# Reading a nanobody interface with an ArsR/SmtB family metalloregulator

The target was an ArsR/SmtB family transcription factor from Gammaproteobacteria, possibly just one domain of it: MNVINFYKLLSDPSRLKILLLLQQEELCVCELMHALEESQPKVSRNLSELKKGKLVIDRKSAQWVFYKLNPDLESWIKNVITETGKFNSQLTSTPLSRLDKMENRPNKF

The starting binder was a nanobody of 115 residues: QVQLQESGGGLVQAGGSLRLSCAVSGIDFGLGFTYWYRQAPGKQRELVAIIRPYGSTQYADSAKGRFTISRDNTKNTVYLQMDNLKPEDTAVYYCNAHFGFEKYWGQGTQVTVSS

Here is the predicted structure of the unmutated complex.
């Protein structure tokens, strides 16, 4: 992946938070909407950009589509994402708390 | 170096109970996502339970109402309480922990449920 395109993908606050939340678990659009308090069109568009950039992949399970980090990313990309999340936990602490309290989360089994 | 060690498996009669433990060592921060999987002979490994960083849980249909995942952050240990065990629960049980892109597995602990 082109390094400039990678940082352009991360420069959007919503896309960055989505990426960092997906470090924790696979999430569907509805869970991301709840965690970030953002609209479905906004979340879906940012997921599409992340998928086009190959930072995330999707998986179907029953009627749900779950997104996760692409496991085949280059090591330097993985390191940037990991270090960003590790040293900027304030970006995800509230979204993660909202997810833990979310009712009727999609069954991941 | 992060290491996971399962314990608490064994032989139990149907209807009995076991408590599995997954001790996590080599981390400088609290527990993240932790999973219990199981694998019966000749079958694919299947997810049984999830515990999330802030404590919410999810279970496979086969485990609901019988299994409880929990954790003690002071001991860096995740538990799987298994009640009303059935012969079909016989499997090697694995804990799995995720820390960013790092995924760690334990060696597994055998659970055998006799009829």
């Amino acid at each position: 992946m082109n390094v400039i395109n990678f940082y352009k993908l991360l420069s959007d606050p919503s896309r960055l938070k989505i990426l960092l939340l997906l470090q924790q678990e696979e999430l569907c659009v509805c869970e991301l909407m709840h965690a970030l308090e953002e609209s479905q069109p906004k979340v879906s568009r940012n997921l599409s950009e992340l998928k086009k950039g190959k930072l995330v992949i999707d998986r179907k399970s029953a009627q749900w589509v779950f997104y996760k980090l692409n496991p085949d990313l280059e090591s330097w990309i993985k390191n940037v994402i990991t270090e960003t999340g590790k040293f900027n936990s304030q970006l995800t602490s509230t979204p993660l708390s909202r997810l833990d309290k979310m009712e009727n989360r999609p069954n991941k089994f | 170096q992060v290491q996971l060690q399962e314990s608490g498996g064994g032989l139990v009669q149907a209807g009995g109970s076991l408590r599995l433990s997954c001790a996590v060592s080599g981390i400088d921060f609290g527990l993240g996502f932790t999973y219990w999987y199981r694998q019966a002979p000749g079958k694919q490994r299947e997810l049984v339970a999830i515990i999330r960083p802030y404590g919410s849980t999810q279970y496979a249909d086969s485990a609901k109402g019988r299994f409880t995942i929990s954790r003690d952050n002071t001991k860096n240990t995740v538990y799987l309480q298994m009640d009303n065990l059935k012969p079909e629960d016989t499997a090697v049980y694995y804990c799995n922990a995720h820390f960013g892109f790092e995924k760690y597995w334990g060696q597994g602990t055998q659970v055998t449920v006799s009829s």

The site took in the target's Gln23, Gln24 and Glu25, a stretch from Leu69 to Lys86, a helical patch around Leu96 and Asp100, and the tail from Arg105 to Phe109. Numbering is sequential along each chain and follows no antibody scheme. The structures and effects on binding all came from computation, so take them as plausible estimates that nobody measured.

Each mutant was built on the best design so far, which I'll call the baseline. Mutations always refer to the nanobody.

## CDR2 and CDR3 at the target's helices

We begin with Tyr54 to Asn in CDR2, together with Phe101 to Leu in CDR3. This mutant ranked far lower than the starting design. Tyr54 had rested on the target's Leu96 and Asp100, while Phe101 had nestled among its Leu69, Leu73, Lys78 and Ile81. With both rings replaced, the nanobody could not be placed reliably. Lost nonpolar surface was a plausible cause, though either mutation could have been responsible.

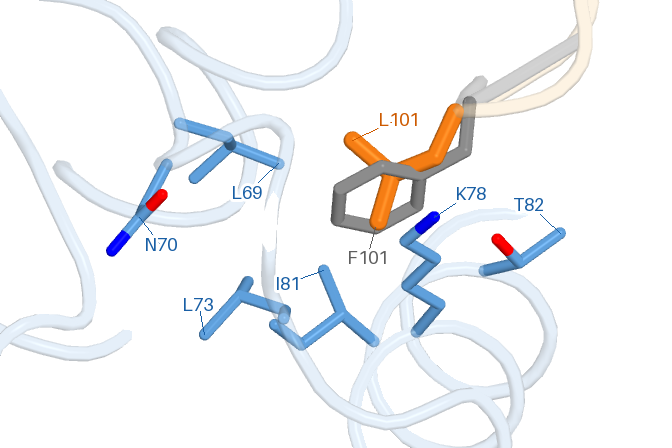
Phe101 to Leu, with the old side chain gray, the new one orange, and target residues including Leu69, Leu73, Lys78 and Ile81 blue. Throughout, dashed lines are the polar contacts of just the one model drawn; the description keeps to bonds found in a majority of the models.

Phe99 to Trp, in CDR3, left predicted affinity about where it was. The phenylalanine had made no consistent contact, whereas the larger indole reached the target's Gln24 and Lys86. The binder's Tyr54 also picked up the target's Ser97. These additions brought no clear benefit, and the baseline stayed.

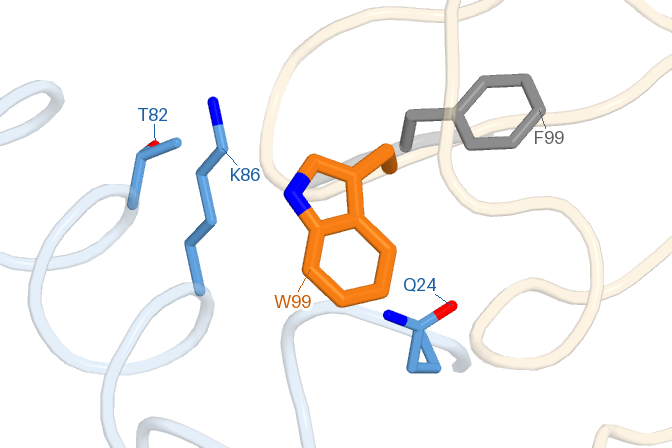
Phe99 to Trp, shown with the target's Gln24, Thr82 and Lys86.

Pairing Phe99 to Trp with Pro53 to Thr in CDR2 was predicted to improve binding. Proline had only grazed the target's Gln24, but threonine, which carries a hydroxyl, hydrogen-bonded to it. Trp99 now spread across the target's Gln23, Gln24, Thr82, Gly85 and Lys86, and the binder's Gly100 formed a backbone-to-backbone hydrogen bond with Gln23. Since tryptophan alone had been neutral, the gain seemed to need Thr53, perhaps in cooperation with it. Both entered the baseline.

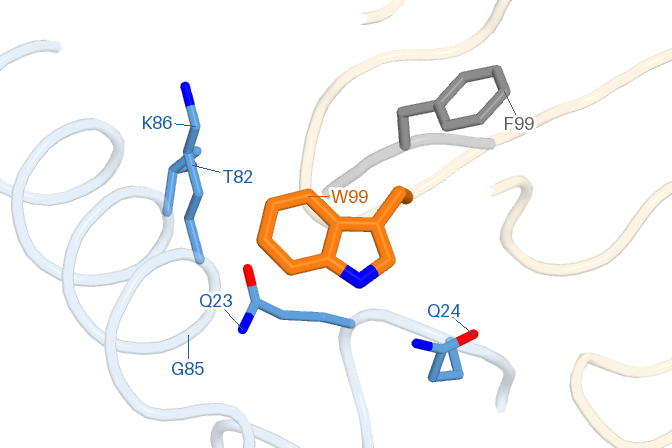
Phe99 to Trp, shown with the target's Gln23, Gln24, Thr82, Gly85 and Lys86.

Tyr54 to Leu with Phe101 to Arg was expected to reduce affinity drastically, and was dropped. No dependable model of the complex emerged to replace the contacts of the two rings. Arginine would bring a positive charge into a largely nonpolar pocket beside the target's Lys78. That made it a suspect, although this mutant alone could not separate the two mutations.

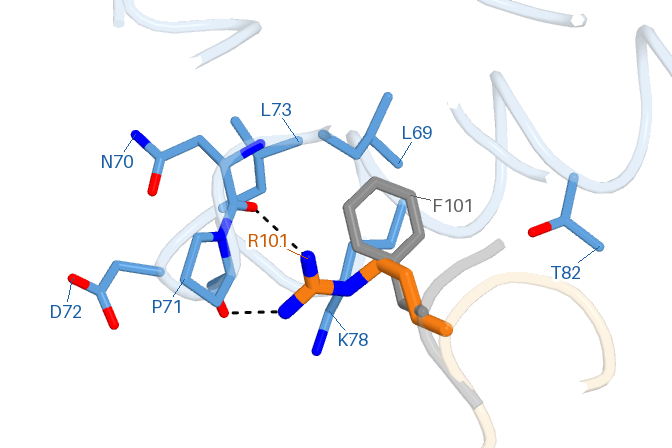
Phe101 to Arg, amid target residues including Leu69, Leu73 and Lys78.

For Tyr54 to Leu with Leu31 to Arg in CDR1, predicted affinity was higher. Leu54 covered the same target residues as the tyrosine, namely Leu96, Ser97 and Asp100, so this patch did not require a ring. Arg31 just brushed the target's Gln24 and Lys86, where Leu31 had made no lasting contact. Neither mutation could take sole credit, and both were carried forward. With Leu54 evidently acceptable, Arg101 became the likelier cause of the previous drop.

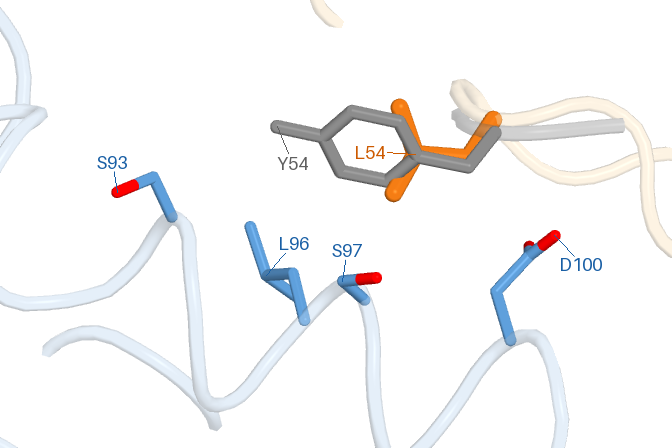
Tyr54 to Leu, beside the target's Ser93, Leu96, Ser97 and Asp100.

Leu54 to Ile ranked lower and was not kept. Isoleucine held on to the target's Leu96 and Asp100 but lost Ser97. It has the same atoms as leucine but branches nearer the backbone, so shape was probably what mattered.

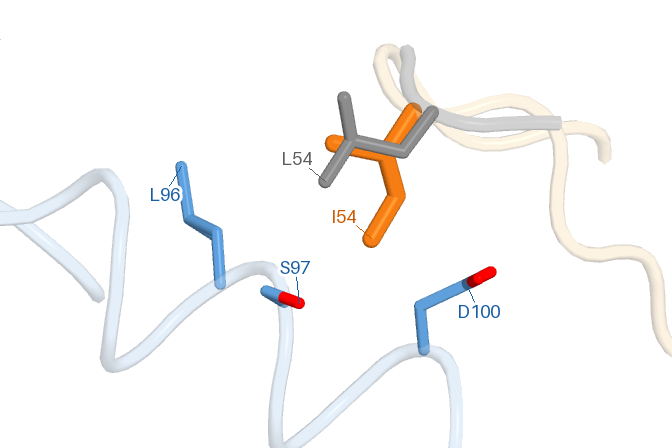
Leu54 to Ile, beside the target's Leu96, Ser97 and Asp100.

## CDR1 beside Gln24 and Glu25

Tyr35 to Met was predicted to be harmless, with no gain to change the baseline. The tyrosine had only skimmed the target's Gln24 and Glu25, and methionine made no regular contact. Apparently there had been little to lose here.

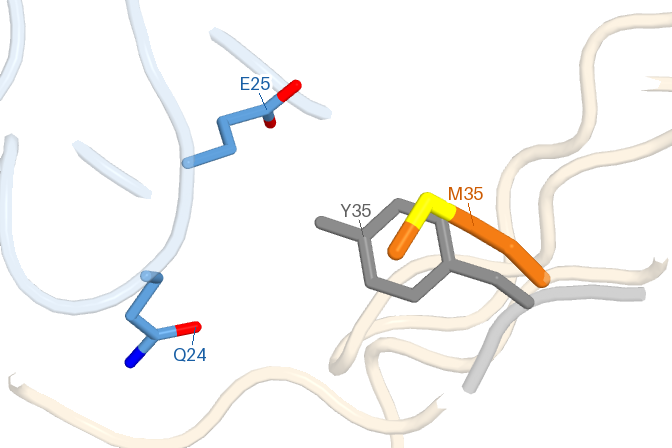
Tyr35 to Met, near the target's Gln24 and Glu25.

## CDR2 around Asp100

Ser56 to Lys was predicted to impair binding. Serine had sat against the target's Asp100 and hydrogen-bonded to it through both backbone and side chain. Lysine still touched that residue, but bonded only to its backbone and formed no salt bridge. An opposite charge seemed a poor substitute for a short, well-placed hydroxyl, so serine stayed.

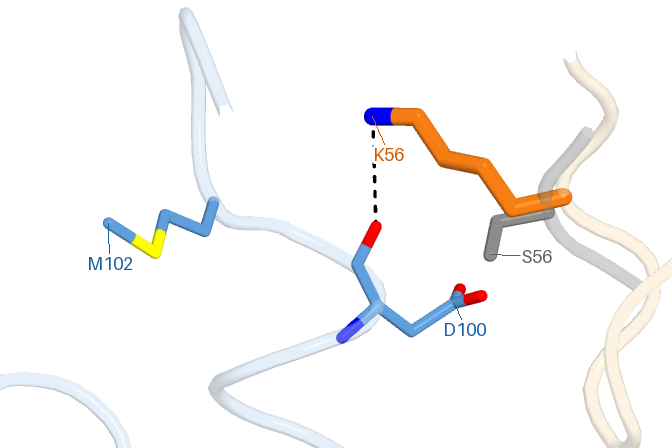
Ser56 to Lys, with the target's Asp100 and Met102.

With Ser56 to Gly, predicted affinity was also lower, and the mutant was set aside. The backbone hydrogen bond to the target's Asp100 survived, but the side-chain bond and the packing were gone. A longer residue and a shorter one had now both pointed to the value of serine's hydroxyl.

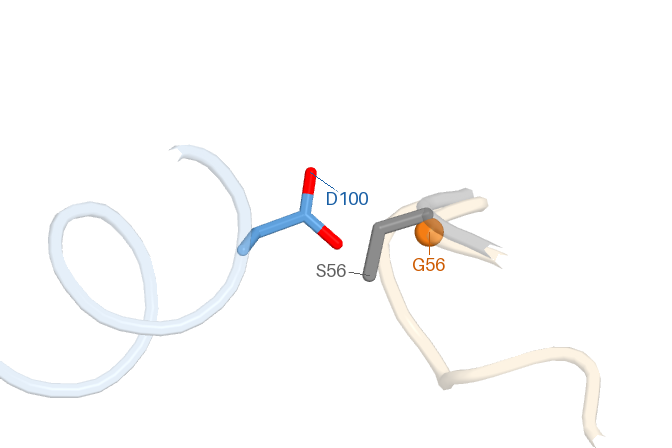
Ser56 to Gly, next to the target's Asp100.

Leu54 to Val was expected to reduce affinity, leaving leucine in place. Of leucine's three partners on the target, valine kept only Asp100, losing Leu96 and Ser97. It branches early like isoleucine and is smaller still, so it probably could not span the patch.

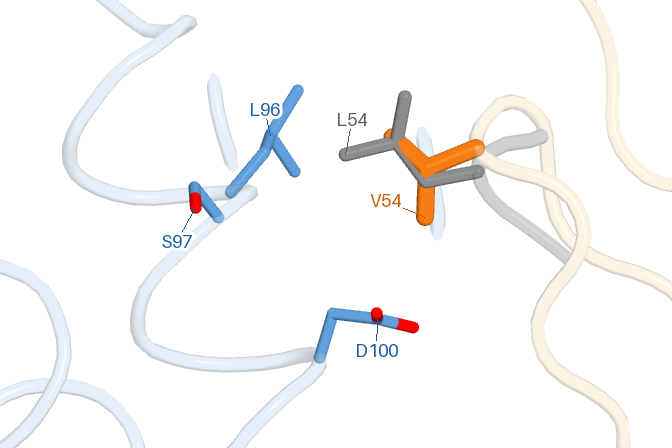
Leu54 to Val, facing the target's Leu96, Ser97 and Asp100.

Gly55 to Asp, combined with Phe101 to Tyr, ranked level with the baseline and was not adopted. Binder position 55 had only marginal contact with the target's Asp100 either way. Tyr101 retained the target's Leu69, Lys78 and Ile81, lost Leu73, and hydrogen-bonded to the backbone of Asn70.

Elsewhere in CDR3, Trp99 gained contact with the target's Gly85, and Glu102 formed a salt bridge with its Lys86. In CDR2, Leu54 slipped off the target's Leu96, and Ser56 lost its packing and backbone bond with Asp100. Gains in one loop may have offset losses in the other.

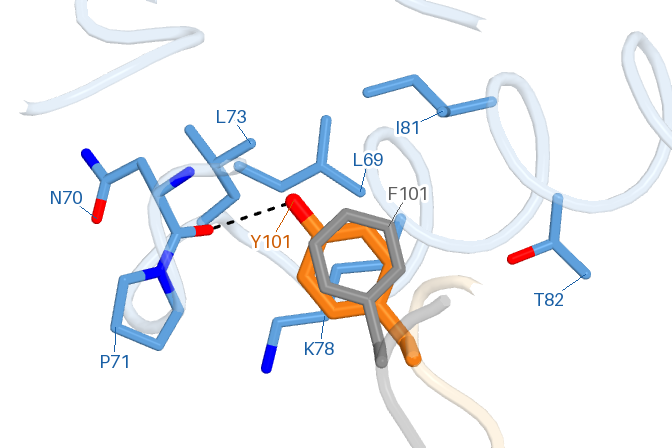
Phe101 to Tyr, among target residues including Leu69, Asn70, Leu73, Lys78 and Ile81.

## The loops around Gln23 and Gln24

Phe33 to Thr, in CDR1, was expected to enhance affinity, and it joined the baseline. The ring had lain against the target's Gln24 and Glu25. Threonine instead made two hydrogen bonds to the backbone of Gln24, one from its own backbone. The binder's His98 also settled against Gln24 and Glu25, and its Leu47 reached the target's Lys108. A small polar residue probably allowed a closer approach to this polar surface.

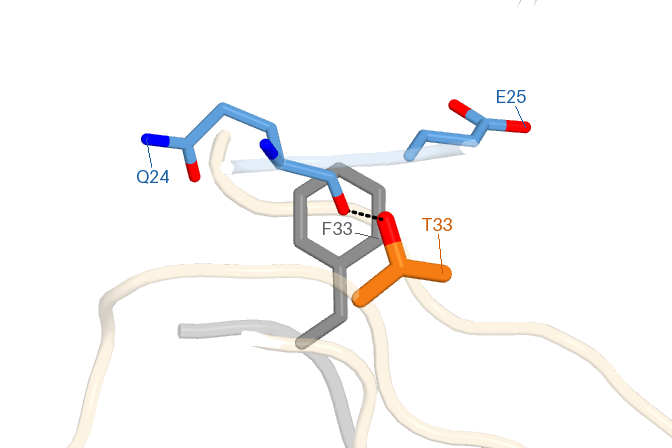
Phe33 to Thr, with the target's Gln24 and Glu25.

Next door, Gly32 to Tyr was predicted to be helpful and was carried forward. Glycine had lightly touched the target's Gln24, while tyrosine had no stable partner on the target. Trp99 regained packing against the target's Gly85 and Lys86. However, the Leu47 contact with Lys108 disappeared, as did the Thr53 hydrogen bond and His98 packing with Gln24. These contacts did not clearly explain the gain, which may have come from the shape of the loop.

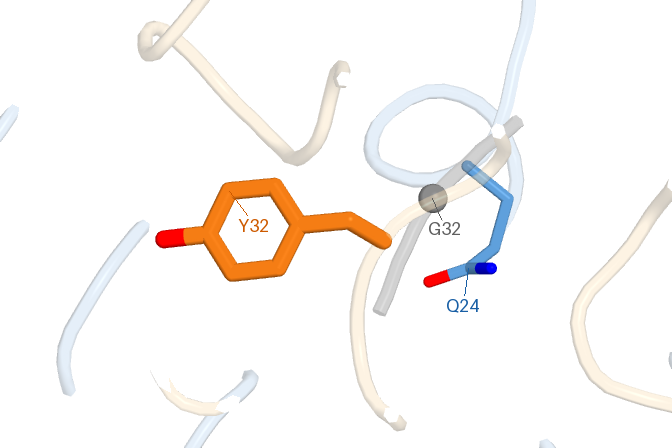
Gly32 to Tyr, shown with the target's Gln24.

Gly30 to Ser in CDR1, with His98 to Lys in CDR3, made no real difference to predicted binding. Position 30 stayed clear of the target. His98 had been at the fringe of the target's Gln23, Gln24 and Glu25, and lysine only grazed Gln24, with no salt bridge to Glu25. The binder's Thr33 added a hydrogen bond to Gln24, but the baseline stood.

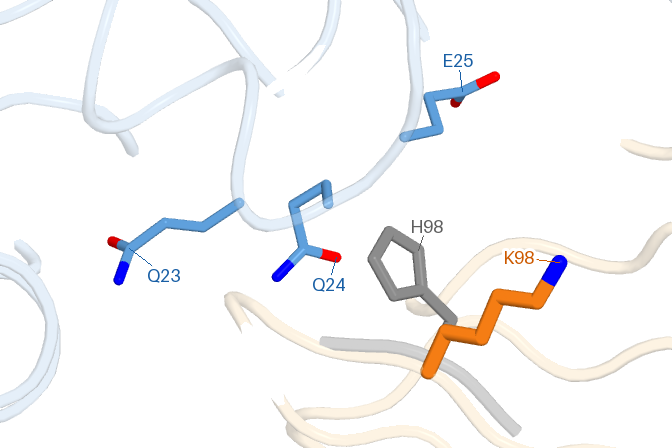
His98 to Lys, near the target's Gln23, Gln24 and Glu25.

Thr53 to Arg with Tyr59 to Phe, both in CDR2, ranked about the same, so neither was retained. Arginine leaned on the target's Gln24, which threonine by now hardly reached, and Trp99 touched it too. Position 59 stayed at the edge of the target's Phe109, with or without a hydroxyl. As before, extra packing on Gln24 did not guarantee a gain.

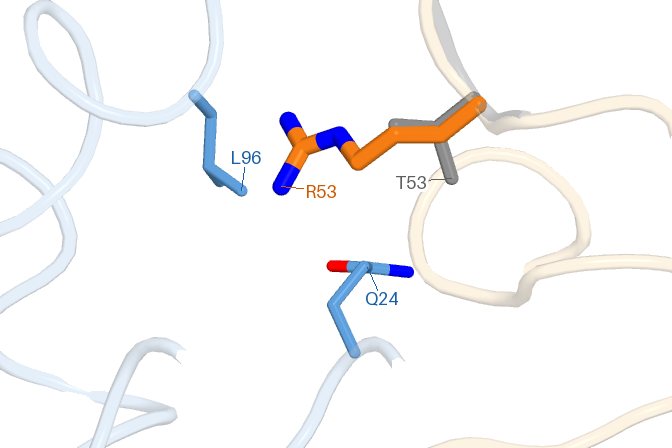
Thr53 to Arg, with the target's Gln24 and Leu96.

## The patches at Lys86, Leu96 and Leu69

Trp99 to Gly was predicted to be very harmful and was discarded. The indole had covered the target's Gln23, Thr82, Gly85 and Lys86, and glycine left only a faint touch on Gln23. Tryptophan had seemed no better than phenylalanine at first, but removing the side chain from this baseline presumably cost a broad packing surface and perhaps loosened the loop.

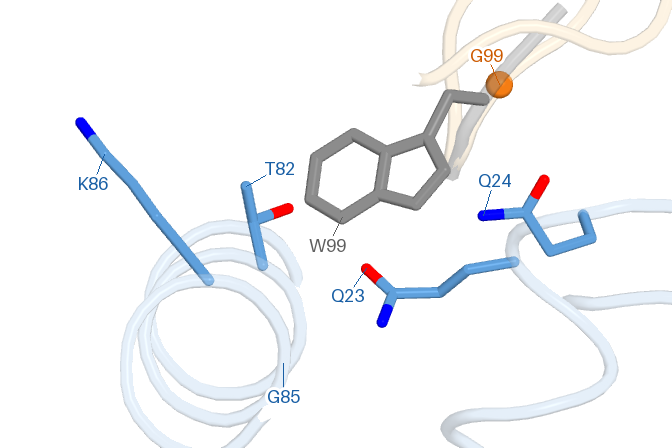
Trp99 to Gly, opposite the target's Gln23, Thr82, Gly85 and Lys86.

Leu54 to Asp ranked lower than the baseline, which kept its leucine. Aspartate gave up the target's Leu96 and Ser97 and put a negative charge against its Asp100. The binder's Ser56 also lost both hydrogen bonds to Asp100, suggesting that repulsion had disturbed the neighbouring contacts.

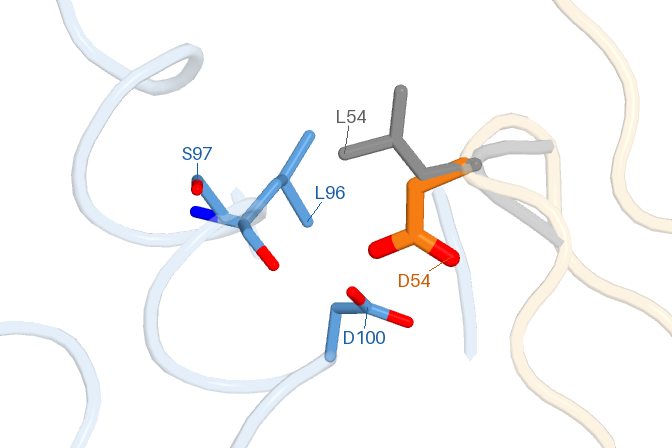
Leu54 to Asp, beside the target's Leu96, Ser97 and Asp100.

For Leu54 to Ser with Phe101 to Glu, predicted affinity was far lower, and the pair was rejected. The complex could no longer be modelled with confidence. Serine offered little to cover the target's Leu96, and glutamate put a charge where the ring had met its Leu69, Leu73 and Ile81. Both mutations may have contributed.

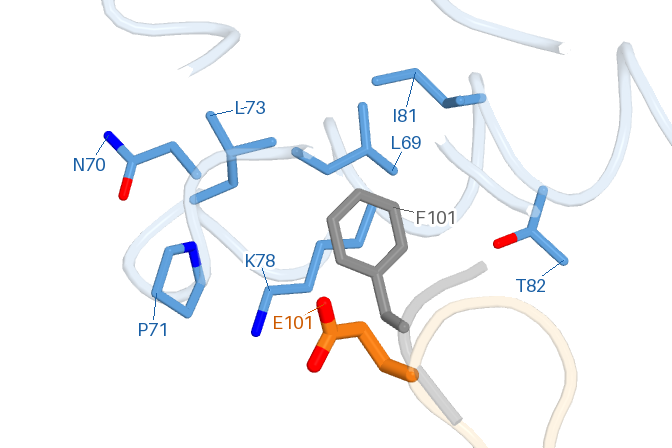
Phe101 to Glu, amid target residues including Leu69, Leu73, Lys78 and Ile81.

## The whole interface

The best design overall was the baseline reached with Gly32 to Tyr: QVQLQESGGGLVQAGGSLRLSCAVSGIDFGRYTTYWYRQAPGKQRELVAIIRTLGSTQYADSAKGRFTISRDNTKNTVYLQMDNLKPEDTAVYYCNAHWGFEKYWGQGTQVTVSS

It differed from the start by Arg31, Tyr32, Thr33, Thr53, Leu54 and Trp99. It ranked far higher, and its interface was modelled with confidence.

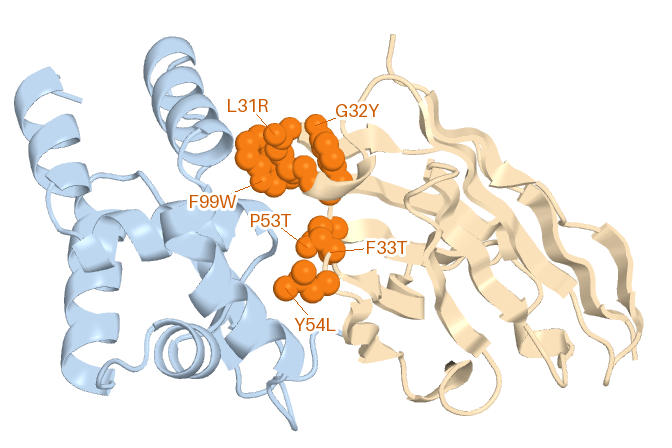
The final complex, with the target pale blue, the binder pale orange, and side chains that differ from the start as orange spheres.

So what did this target want? In CDR3, the predictions favored a broad ring at 99, against the target's Gln23, Thr82, Gly85 and Lys86, with the backbone of Gly100 bonded to Gln23. They also favored an aromatic at 101, by the target's Leu69 and Ile81. Every mutant without one ranked far lower, although each also changed position 54.

In CDR2, they favored leucine at 54 to span the target's Leu96, Ser97 and Asp100, and serine at 56 to hydrogen-bond with Asp100. In CDR1, they preferred a small polar threonine at 33, bonded to the backbone of the target's Gln24, and tyrosine at 32 for less obvious reasons.

The binder's Arg52 formed a salt bridge with the target's Glu25, and its Leu47, Ile50, Gln58 and Ala60 packed on the target's Phe109. None of these was mutated, so their preferences remained untested.

The predictions argued against early branching or negative charge at 54, lysine or glycine at 56, losing the side chain at 99 and, less certainly, a charge at 101.